# Side-chain edits in an antibody Fv modelled against a Bacteroidales dehydratase

The target was 3-hydroxymyristoyl/3-hydroxydecanoyl-(acyl carrier protein) dehydratase from Bacteroidales.

Target sequence: MNPYISHFQYPVYSGDSVLELIPQREPMVMVDKFFGIDDRDSFSGLTVTEGNLFCCNGILTEEGVIEHFAQSAAARIGFLFVQNNETVPVGFIGAVSKFSIHAYPRVGNELLTVVSIIQEVENITLAGVKSWVEDELIAEGELKIYLNK

Starting Fv, numbered sequentially along each chain: VH: DVQLQESGPSLVKPSQTLSLTCSVTGDFDPSGYWSWIRKFPGNRLEYMGYVRYSGKAYYNPSLKSRISITRDTSKNQYYLDLNSVTTEDTATYYCANSNYDYWGQGTLVTVSA VL: DIVLTQSPATLSVTPGNSVSLSCRASQSISTYLHWYQQKSHESPRLLIKATSIRVSGIPSRFSGSGSGTDFTLSINSVETEDFGMYFCQQLYDEPYTFGGGTKLEIK

The two are predicted to dock like this:
């Protein structure tokens, strides 16, 4: 069961417009939809395609899911700065911890991903991340995000 | 750049099925959601529905008994079928990406005996 | 369905003057509102997404504001190419309805 499914109905940014939120460029783009923020949660997506750099034999690898998590967090931050007409800062994803993959996404699947802020101290943010394909939780973990402002 | 182009008949008889194709070219984004919107005479816009890359479609409840939106990802094409049309379905039909920043040129479909 | 009411229906303005167009929702839609311009014989053109985010390539004279139920599109120093129809669309809940439009015309 995806308890957030109602937040994934329409993206504010999709395709090329997501590049306004993140510094990555093709072939390294691993987020292709951003749906918005509600309270401390942000919502992003990725459709797995046959040409994706992180696909092997029709399956998105663990490394691809981790990169999608990192870029989902980056997109959240980019959206907040763009909303305030501010320049998107350069940031780093320092660590992915407590990572668990429960199922590997396949070509044609759409990852629907929630980034939830756990704690913010100065320029460091701790966030939880969960990703679904339809109603199946396929992966989860935690991120530390470092911003240079 | 992404380019969208609607194609199909410009004249359809009442009670028939209106069938349109949206062809997507350029810097195609297969990850998007692809919507159909129509504009009636008198400048009223109506959201019709959309389809995800997975093939799952969502429809305006006012049309749900008559509408089908499908896709063929190998051809990068998206399809609208509207059954049992009447003269009230005369409109300009547009396809657009889910972000609504790219629209087709639109195609006028007249429903007339 | 969420109803979007745009006012005025027609707005006549002399080029160089500034205008504001209103879109009101029948319930709160947070900030999930897009603004479009549509000129004769053209497709809608997205101007503002999510209430206030100007789309790349849209002139800075266009700006959006509001939240909840009351939204405004502002055009500073209207230019002759700005005349046409303006629509709002909510993306808060299905069906993603449009407003009835405001016609911006030369005075």
């Amino acid at each position: 069961m995806n308890p957030y499914i109602s937040h994934f109905q329409y993206p504010v940014y999709s395709g090329d417009s997501v590049l306004e939120l993140i510094p990555q460029r093709e072939p390294m783009v691993m987020v292709d939809k951003f749906f918005g923020i509600d309270d401390r949660d942000s919502f992003s997506g990725l459709t797995v395609t046959e040409g994706n750099l992180f696909c092997c034999n029709g399956i998105l690898t663990e490394e691809g899911v981790i990169e999608h998590f990192a870029q989902s967090a980056a997109a959240r931050i980019g959206f907040l700065f763009v909303q305030n007409n501010e320049t998107v800062p350069v940031g780093f994803i320092g660590a992915v911890s407590k990572f668990s993959i429960h199922a590997y996404p396949r070509v044609g699947n759409e990852l629907l991903t929630v980034v939830s802020i756990i704690q913010e101290v100065e320029n460091i943010t701790l966030a939880g991340v969960k990703s679904w394909v339809e109603d199946e939780l396929i992966a989860e973990g935690e991120l530390k995000i470092y911003l240079n402002k | 750049d992404v380019q969208l182009q609607e194609s199909g008949p410009s004249l359809v008889k009442p009670s028939q099925t209106l069938s349109l194709t949206c062809s997507v070219t350029g810097d195609f984004d297969p990850s998007g959601y692809w919507s159909w919107i129509r504009k009636f005479p008198g400048n009223r816009l109506e959201y019709m529905g959309y389809v995800r890359y997975s093939g799952k479609a969502y429809y305006n409840p006012s049309l749900k008994s008559r509408i089908s939106i499908t896709r063929d990802t190998s051809k990068n094409q998206y399809y609208l079928d509207l059954n049992s049309v009447t003269t009230e379905d005369t409109a300009t039909y547009y396809c657009a990406n889910s972000n609504y920043d790219y629209w087709g040129q639109g195609t006028l479909v007249t429903v007339s005996a | 369905d969420i109803v979007l009411t745009q006012s005025p229906a027609t707005l006549s303005v002399t080029p160089g003057n500034s205008v504001s167009l209103s879109c009101r929702a029948s319930q709160s839609i947070s900030t999930y509102l897009h603004w479009y311009q549509q000129k004769s014989h053209e497709s809608p053109r997205l101007l503002i997404k999510a209430t206030s985010i100007r789309v790349s390539g849209i002139p800075s004279r266009f700006s959006g504001s509001g939240s909840g139920t009351d939204f405004t599109l502002s055009i500073n120093s209207v230019e002759t190419e700005d005349f046409g129809m303006y629509f709002c669309q909510q993306l808060y809940d299905e069906p993603y309805t449009f407003g009835g439009g405001t016609k911006l015309e030369i005075k």

All structures and binding changes described here were computed, and none was observed experimentally.

(1) The heavy-chain edit R52N replaced a CDR-H2 arginine that formed a salt bridge with target Glu110 and hydrogen-bonded to the Phe8 backbone. With R52N, the binder likely ranked far below the starting design, which remained the current lead. The mutant could not be placed reliably on the target. Asparagine, shorter and neutral, probably could not span these partners or complement the glutamate.

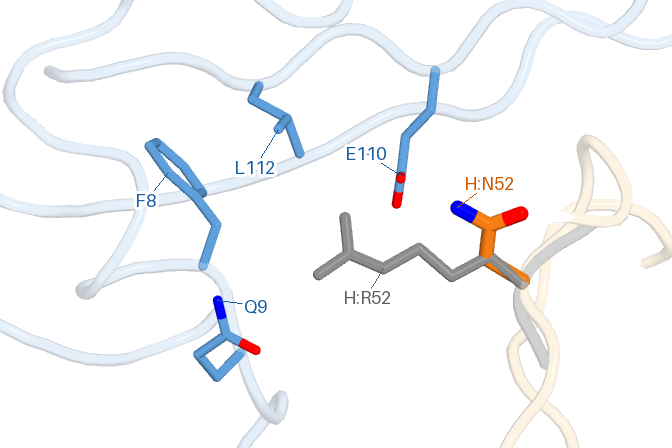
Heavy-chain R52N overlaid on the earlier pose near target Phe8 and Glu110, with the old side chain gray, the new one orange and target residues blue. Only one of the repeated predictions is pictured each time, with dashes for its possible hydrogen bonds; the discussion ignores those that don't recur across predictions.

(2) Heavy-chain S98I altered a CDR-H3 serine that lay against target Pro11 and hydrogen-bonded to Ser14. Carrying S98I, the binder was predicted to be severely impaired in binding relative to the current lead. No dependable binding mode emerged, suggesting that the branched side chain was too bulky for the site.

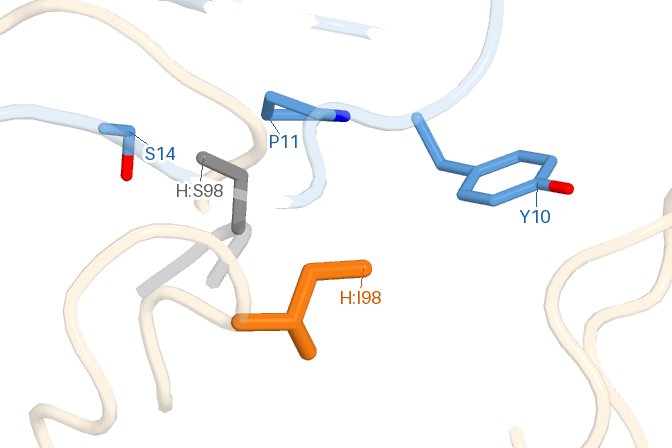
Heavy-chain S98I overlaid on the earlier pose, with target Tyr10, Pro11 and Ser14.

(3) Heavy-chain Y33E changed a CDR-H1 tyrosine that rested against target Pro11, Lys33, Phe35 and Glu110 and hydrogen-bonded to the last. Predicted affinity fell sharply, and the mutant's position on the target was uncertain. The edit presumably sacrificed a broad aromatic contact while bringing negative charge close to Glu110.

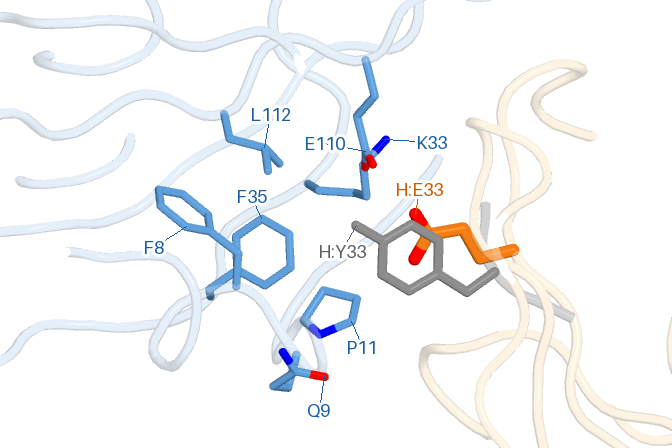
Heavy-chain Y33E overlaid on the earlier pose, with target Pro11, Lys33, Phe35 and Glu110.

(4) Heavy-chain G32D added a side chain at a CDR-H1 position that had no consistent target contact. Relative to the current lead, it strengthened the modelled association and was carried forward. The new aspartate hydrogen-bonded to target Ser14, so a short acceptor had apparently put a vacant position to use.

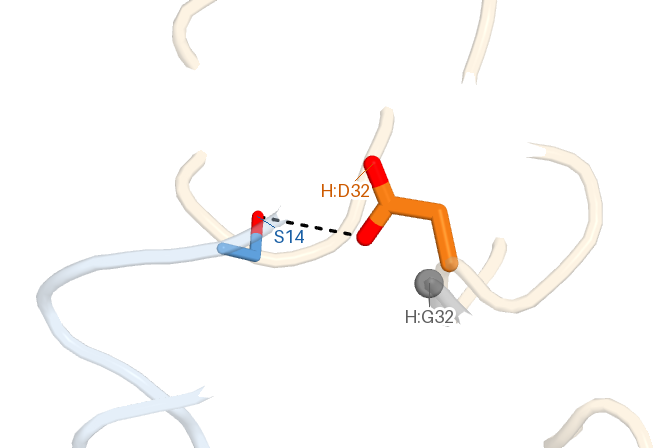
Heavy-chain G32D beside target Ser14.

(5) Heavy-chain S98G removed the serine side chain that contacted target Pro11 and Ser14. With S98G, the binder likely ranked above the current lead, and it became the new lead. The glycine backbone hydrogen-bonded to target Tyr10. Heavy-chain Asn99 now lay against target Tyr13 and bonded to Ser14 through its backbone rather than its side chain, while heavy-chain Tyr50 lost its bond to target Gln9. Glycine's small size and flexibility may have let the loop settle closer.

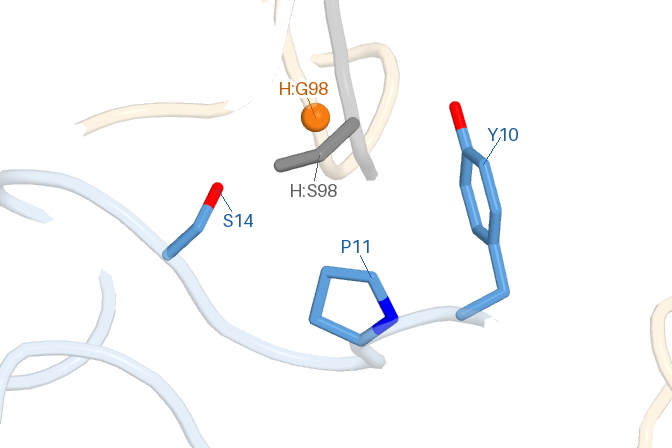
Heavy-chain S98G with target Tyr10, Pro11 and Ser14.

(6) Heavy-chain G98L replaced that glycine, whose backbone bonded to target Tyr10. Carrying G98L, the binder was computed to be greatly impaired, and no trustworthy complex was obtained. Together with the isoleucine, serine and glycine results, this implied that position 98 had very little room.

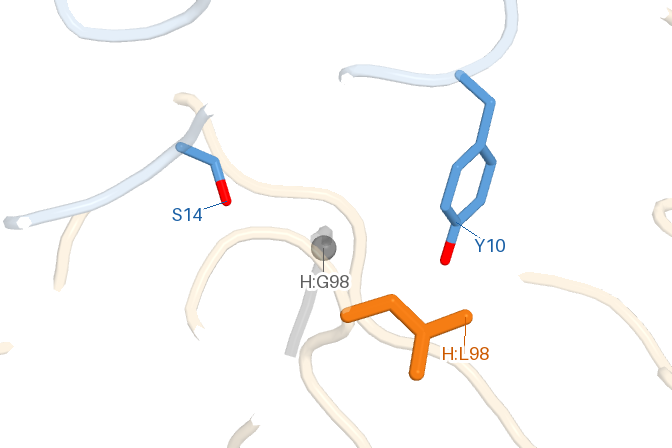
Heavy-chain G98L overlaid on the earlier pose, with target Tyr10 and Ser14.

(7) Heavy-chain Y53L exchanged a CDR-H2 ring that lay over target Thr47 and Gly108. Predicted affinity stayed about the same, and the edit was not kept. Leucine only grazed Thr47. Heavy-chain Tyr50 and Tyr58 gained contact with target Gln9, whereas heavy-chain Ser31, Asp32 and Ser35 lost hydrogen bonds to the target. Either the ring contributed little or these shifts offset its loss.

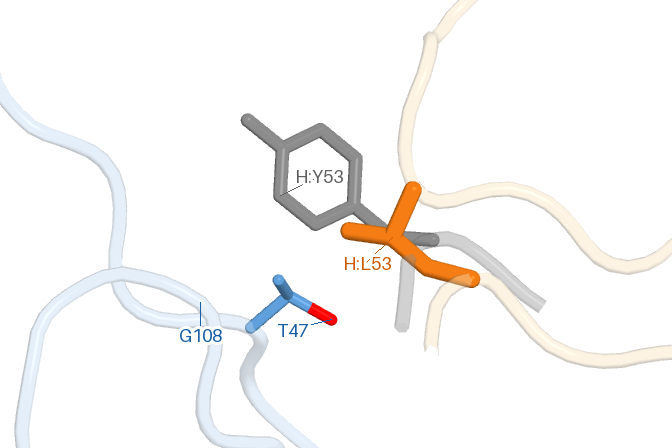
Heavy-chain Y53L with target Thr47 and Gly108.

(8) Heavy-chain N99S shortened a CDR-H3 residue that touched target Tyr13 and Ser14, bonding to Ser14 through its backbone and to Ser17 through its side chain. The edit strengthened the predicted association, and this mutant became the current lead. Serine kept the packing and backbone bond, and its hydroxyl bonded to Ser14. Heavy-chain Asp101 took over the bond to target Ser17, and heavy-chain Tyr102 lay against and bonded to target Asp16. The smaller residue probably allowed more of the loop to reach this polar patch.

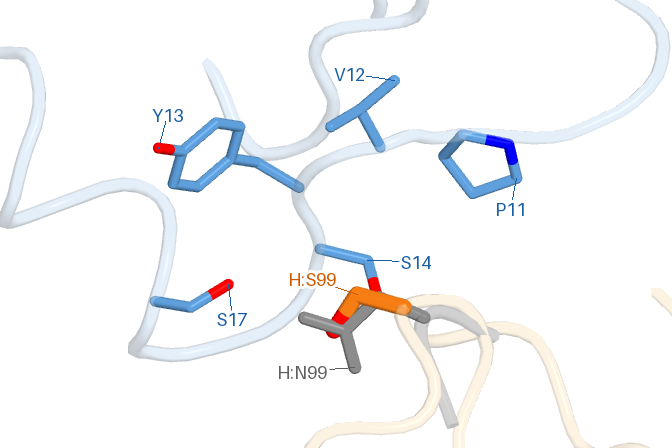
Heavy-chain N99S with target Tyr13, Ser14 and Ser17.

(9) Heavy-chain Y50D replaced a CDR-H2 tyrosine that, in the current lead, contacted target Tyr10 and hydrogen-bonded to the Gln9 backbone. With Y50D, the binder likely ranked far below that lead. It adopted a different pose, in which the aspartate had no lasting target contact. A short, charged group seemed a poor substitute for an aromatic ring against this loop.

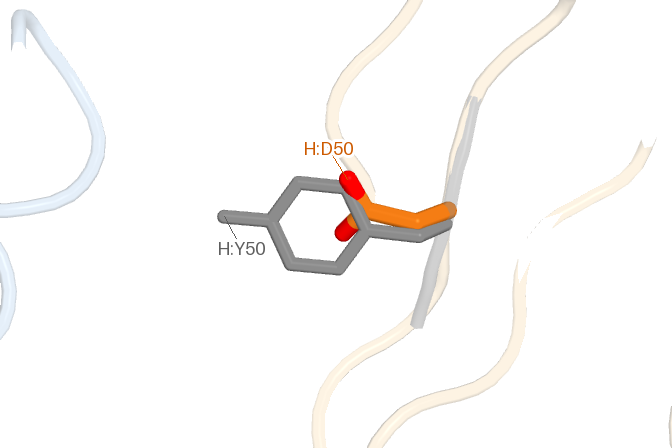
Heavy-chain Y50D with the old binder overlaid on the new pose, and no target residue near enough to draw.

(10) Heavy-chain D29E lengthened a CDR-H1 aspartate that sat against target Gly15, near the like-charged target Asp32. Carrying D29E, the binder was predicted to be strongly impaired. The glutamate merely brushed target Asp16 and Glu26. Heavy-chain Asp32 lost its packing against target Ser14, and heavy-chain Arg52 its bond to the target Gln9 backbone. Extending a carboxylate toward other acids may have unsettled the interface.

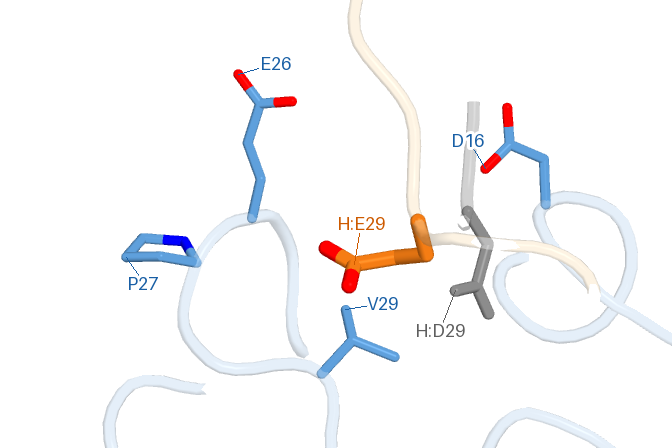
Heavy-chain D29E with the old binder overlaid on the new pose, near target Asp16 and Glu26.

(11) Light-chain L91P altered a CDR-L3 leucine in contact with target Tyr10. Predicted affinity was essentially unchanged, and the current lead stood. Proline retained that contact, suggesting that either nonpolar residue sufficed. The heavy chain gained some contacts with target Gln9 and Phe35 and lost others with Gln9 and Tyr10.

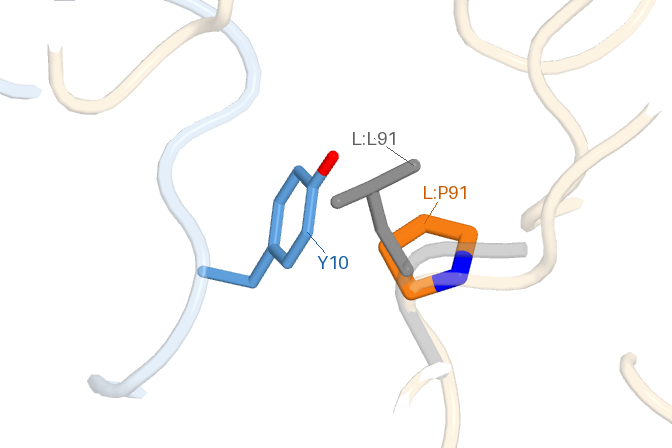
Light-chain L91P beside target Tyr10.

(12) Light-chain S52L replaced a CDR-L2 serine whose hydroxyl bonded to the target Gln83 backbone and whose own backbone bonded to Asn85. The edit did not appreciably alter the modelled association and was set aside. Leucine made only glancing contact with those residues, so the bonds were probably worth little.

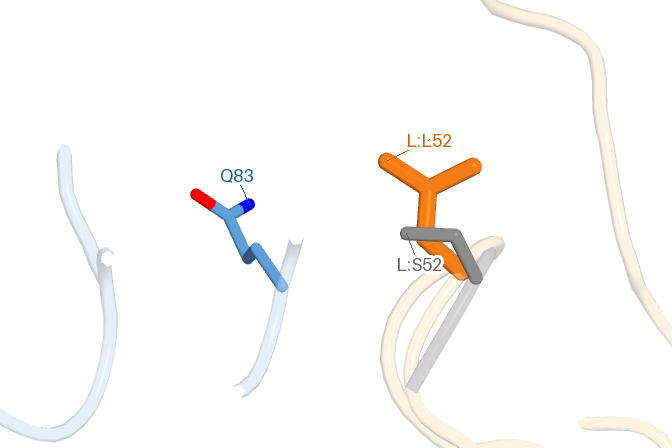
Light-chain S52L beside target Gln83.

(13) Light-chain R54L changed a CDR-L2 arginine that bonded to target Asn85 through its backbone. With R54L, the binder likely ranked alongside the current lead, which was retained. Leucine made no persistent target contact, while heavy-chain Tyr33 gained contact with target Phe35. The arginine's charge appeared dispensable.

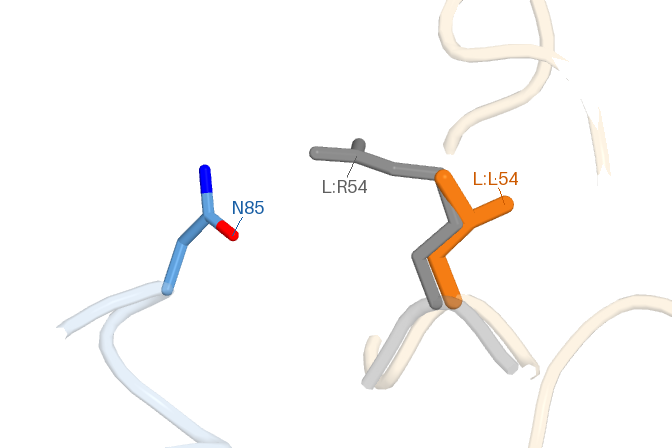
Light-chain R54L beside target Asn85.

(14) Light-chain S52A removed the hydroxyl from the serine that bonded to target Gln83 and Asn85. Carrying S52A, the binder was computed to be about unchanged in binding, and the edit was not adopted. Alanine scarcely reached Asn85, and heavy-chain Tyr33 again met target Phe35. Tolerance of both alanine and leucine suggested a permissive position.

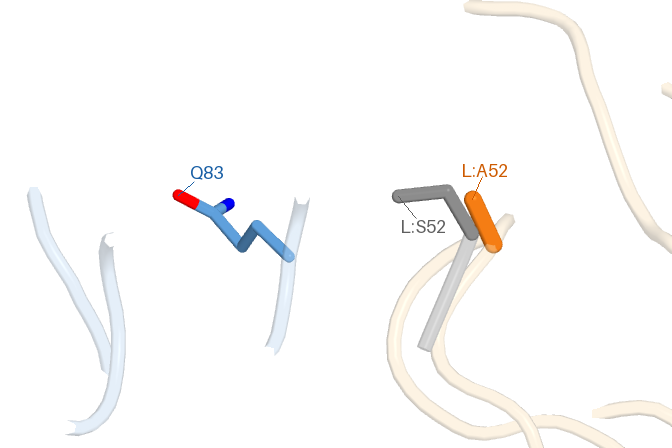
Light-chain S52A beside target Gln83.

(15) Light-chain I53Y enlarged a CDR-L2 isoleucine that nestled against Phe79, Val82 and Gln83 on a target helix. Predicted affinity went down. Tyrosine kept contact with Val82 but left Phe79 and Gln83, instead meeting target Tyr13 and Glu20 and hydrogen-bonding to the latter. The new bond apparently did not repay the lost fit against the helix.

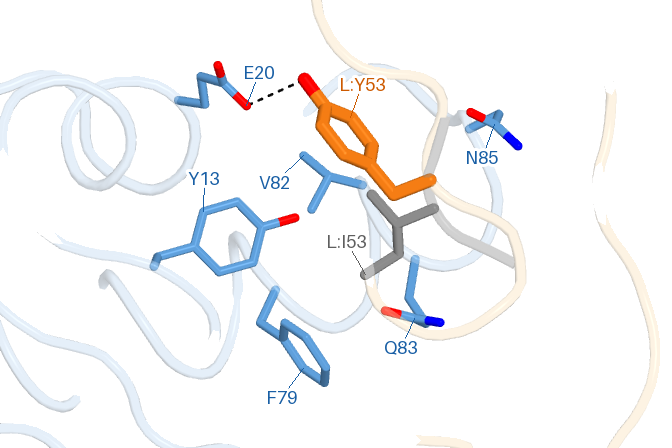
Light-chain I53Y with target Tyr13, Glu20, Phe79, Val82 and Gln83.

(16) Heavy-chain R52Y replaced the arginine that paired with target Glu110 and, in the current lead, bonded to the backbones of Phe8 and Gln9. The edit greatly weakened the predicted association. Tyrosine only skimmed Glu110, and heavy-chain Ser31, Asp32 and Tyr33 also lost contacts, despite gains at heavy-chain Tyr53 and Ser99. Since both asparagine and tyrosine fared badly, the site probably required arginine's charge and reach together with its backbone bonds.

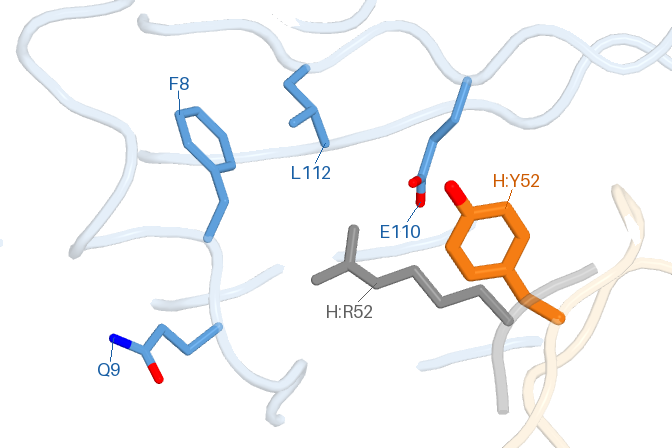
Heavy-chain R52Y with target Phe8, Gln9 and Glu110.

The best design overall was mutant 8, carrying heavy-chain G32D, S98G and N99S. It had a confidently modelled interface and was predicted to bind far better than the starting Fv.

Final sequence: VH: DVQLQESGPSLVKPSQTLSLTCSVTGDFDPSDYWSWIRKFPGNRLEYMGYVRYSGKAYYNPSLKSRISITRDTSKNQYYLDLNSVTTEDTATYYCANGSYDYWGQGTLVTVSA VL: DIVLTQSPATLSVTPGNSVSLSCRASQSISTYLHWYQQKSHESPRLLIKATSIRVSGIPSRFSGSGSGTDFTLSINSVETEDFGMYFCQQLYDEPYTFGGGTKLEIK

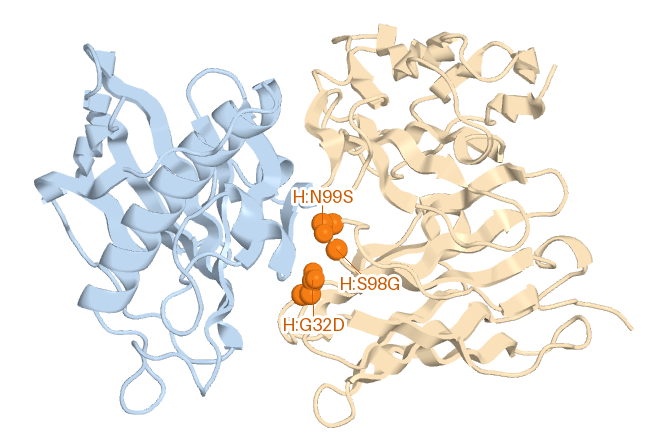
The final complex, with the target pale blue, the binder pale orange and side chains differing from the start as orange spheres.

Taken together, the predictions favored a binder that gripped the target's stretch from Phe8 to Ser17, along with Glu110. In the heavy chain, this meant arginine at 52 to bridge Glu110 and the nearby target backbone, tyrosine at 33 against Pro11 and Glu110, and tyrosine at 50 against Gln9 and Tyr10. Around target Tyr10 and Ser14, small heavy-chain residues were preferred: aspartate at 32, glycine at 98 and serine at 99. Light-chain 53 was better served by a compact hydrophobic side chain against the target helix, whereas heavy-chain 53 and light-chain 52, 54 and 91 tolerated the replacements tried. The predictions argued against bulk at heavy-chain 98 or light-chain 53, acids at heavy-chain 33 or 50, a longer acid at heavy-chain 29, and neutral substitutes for heavy-chain Arg52.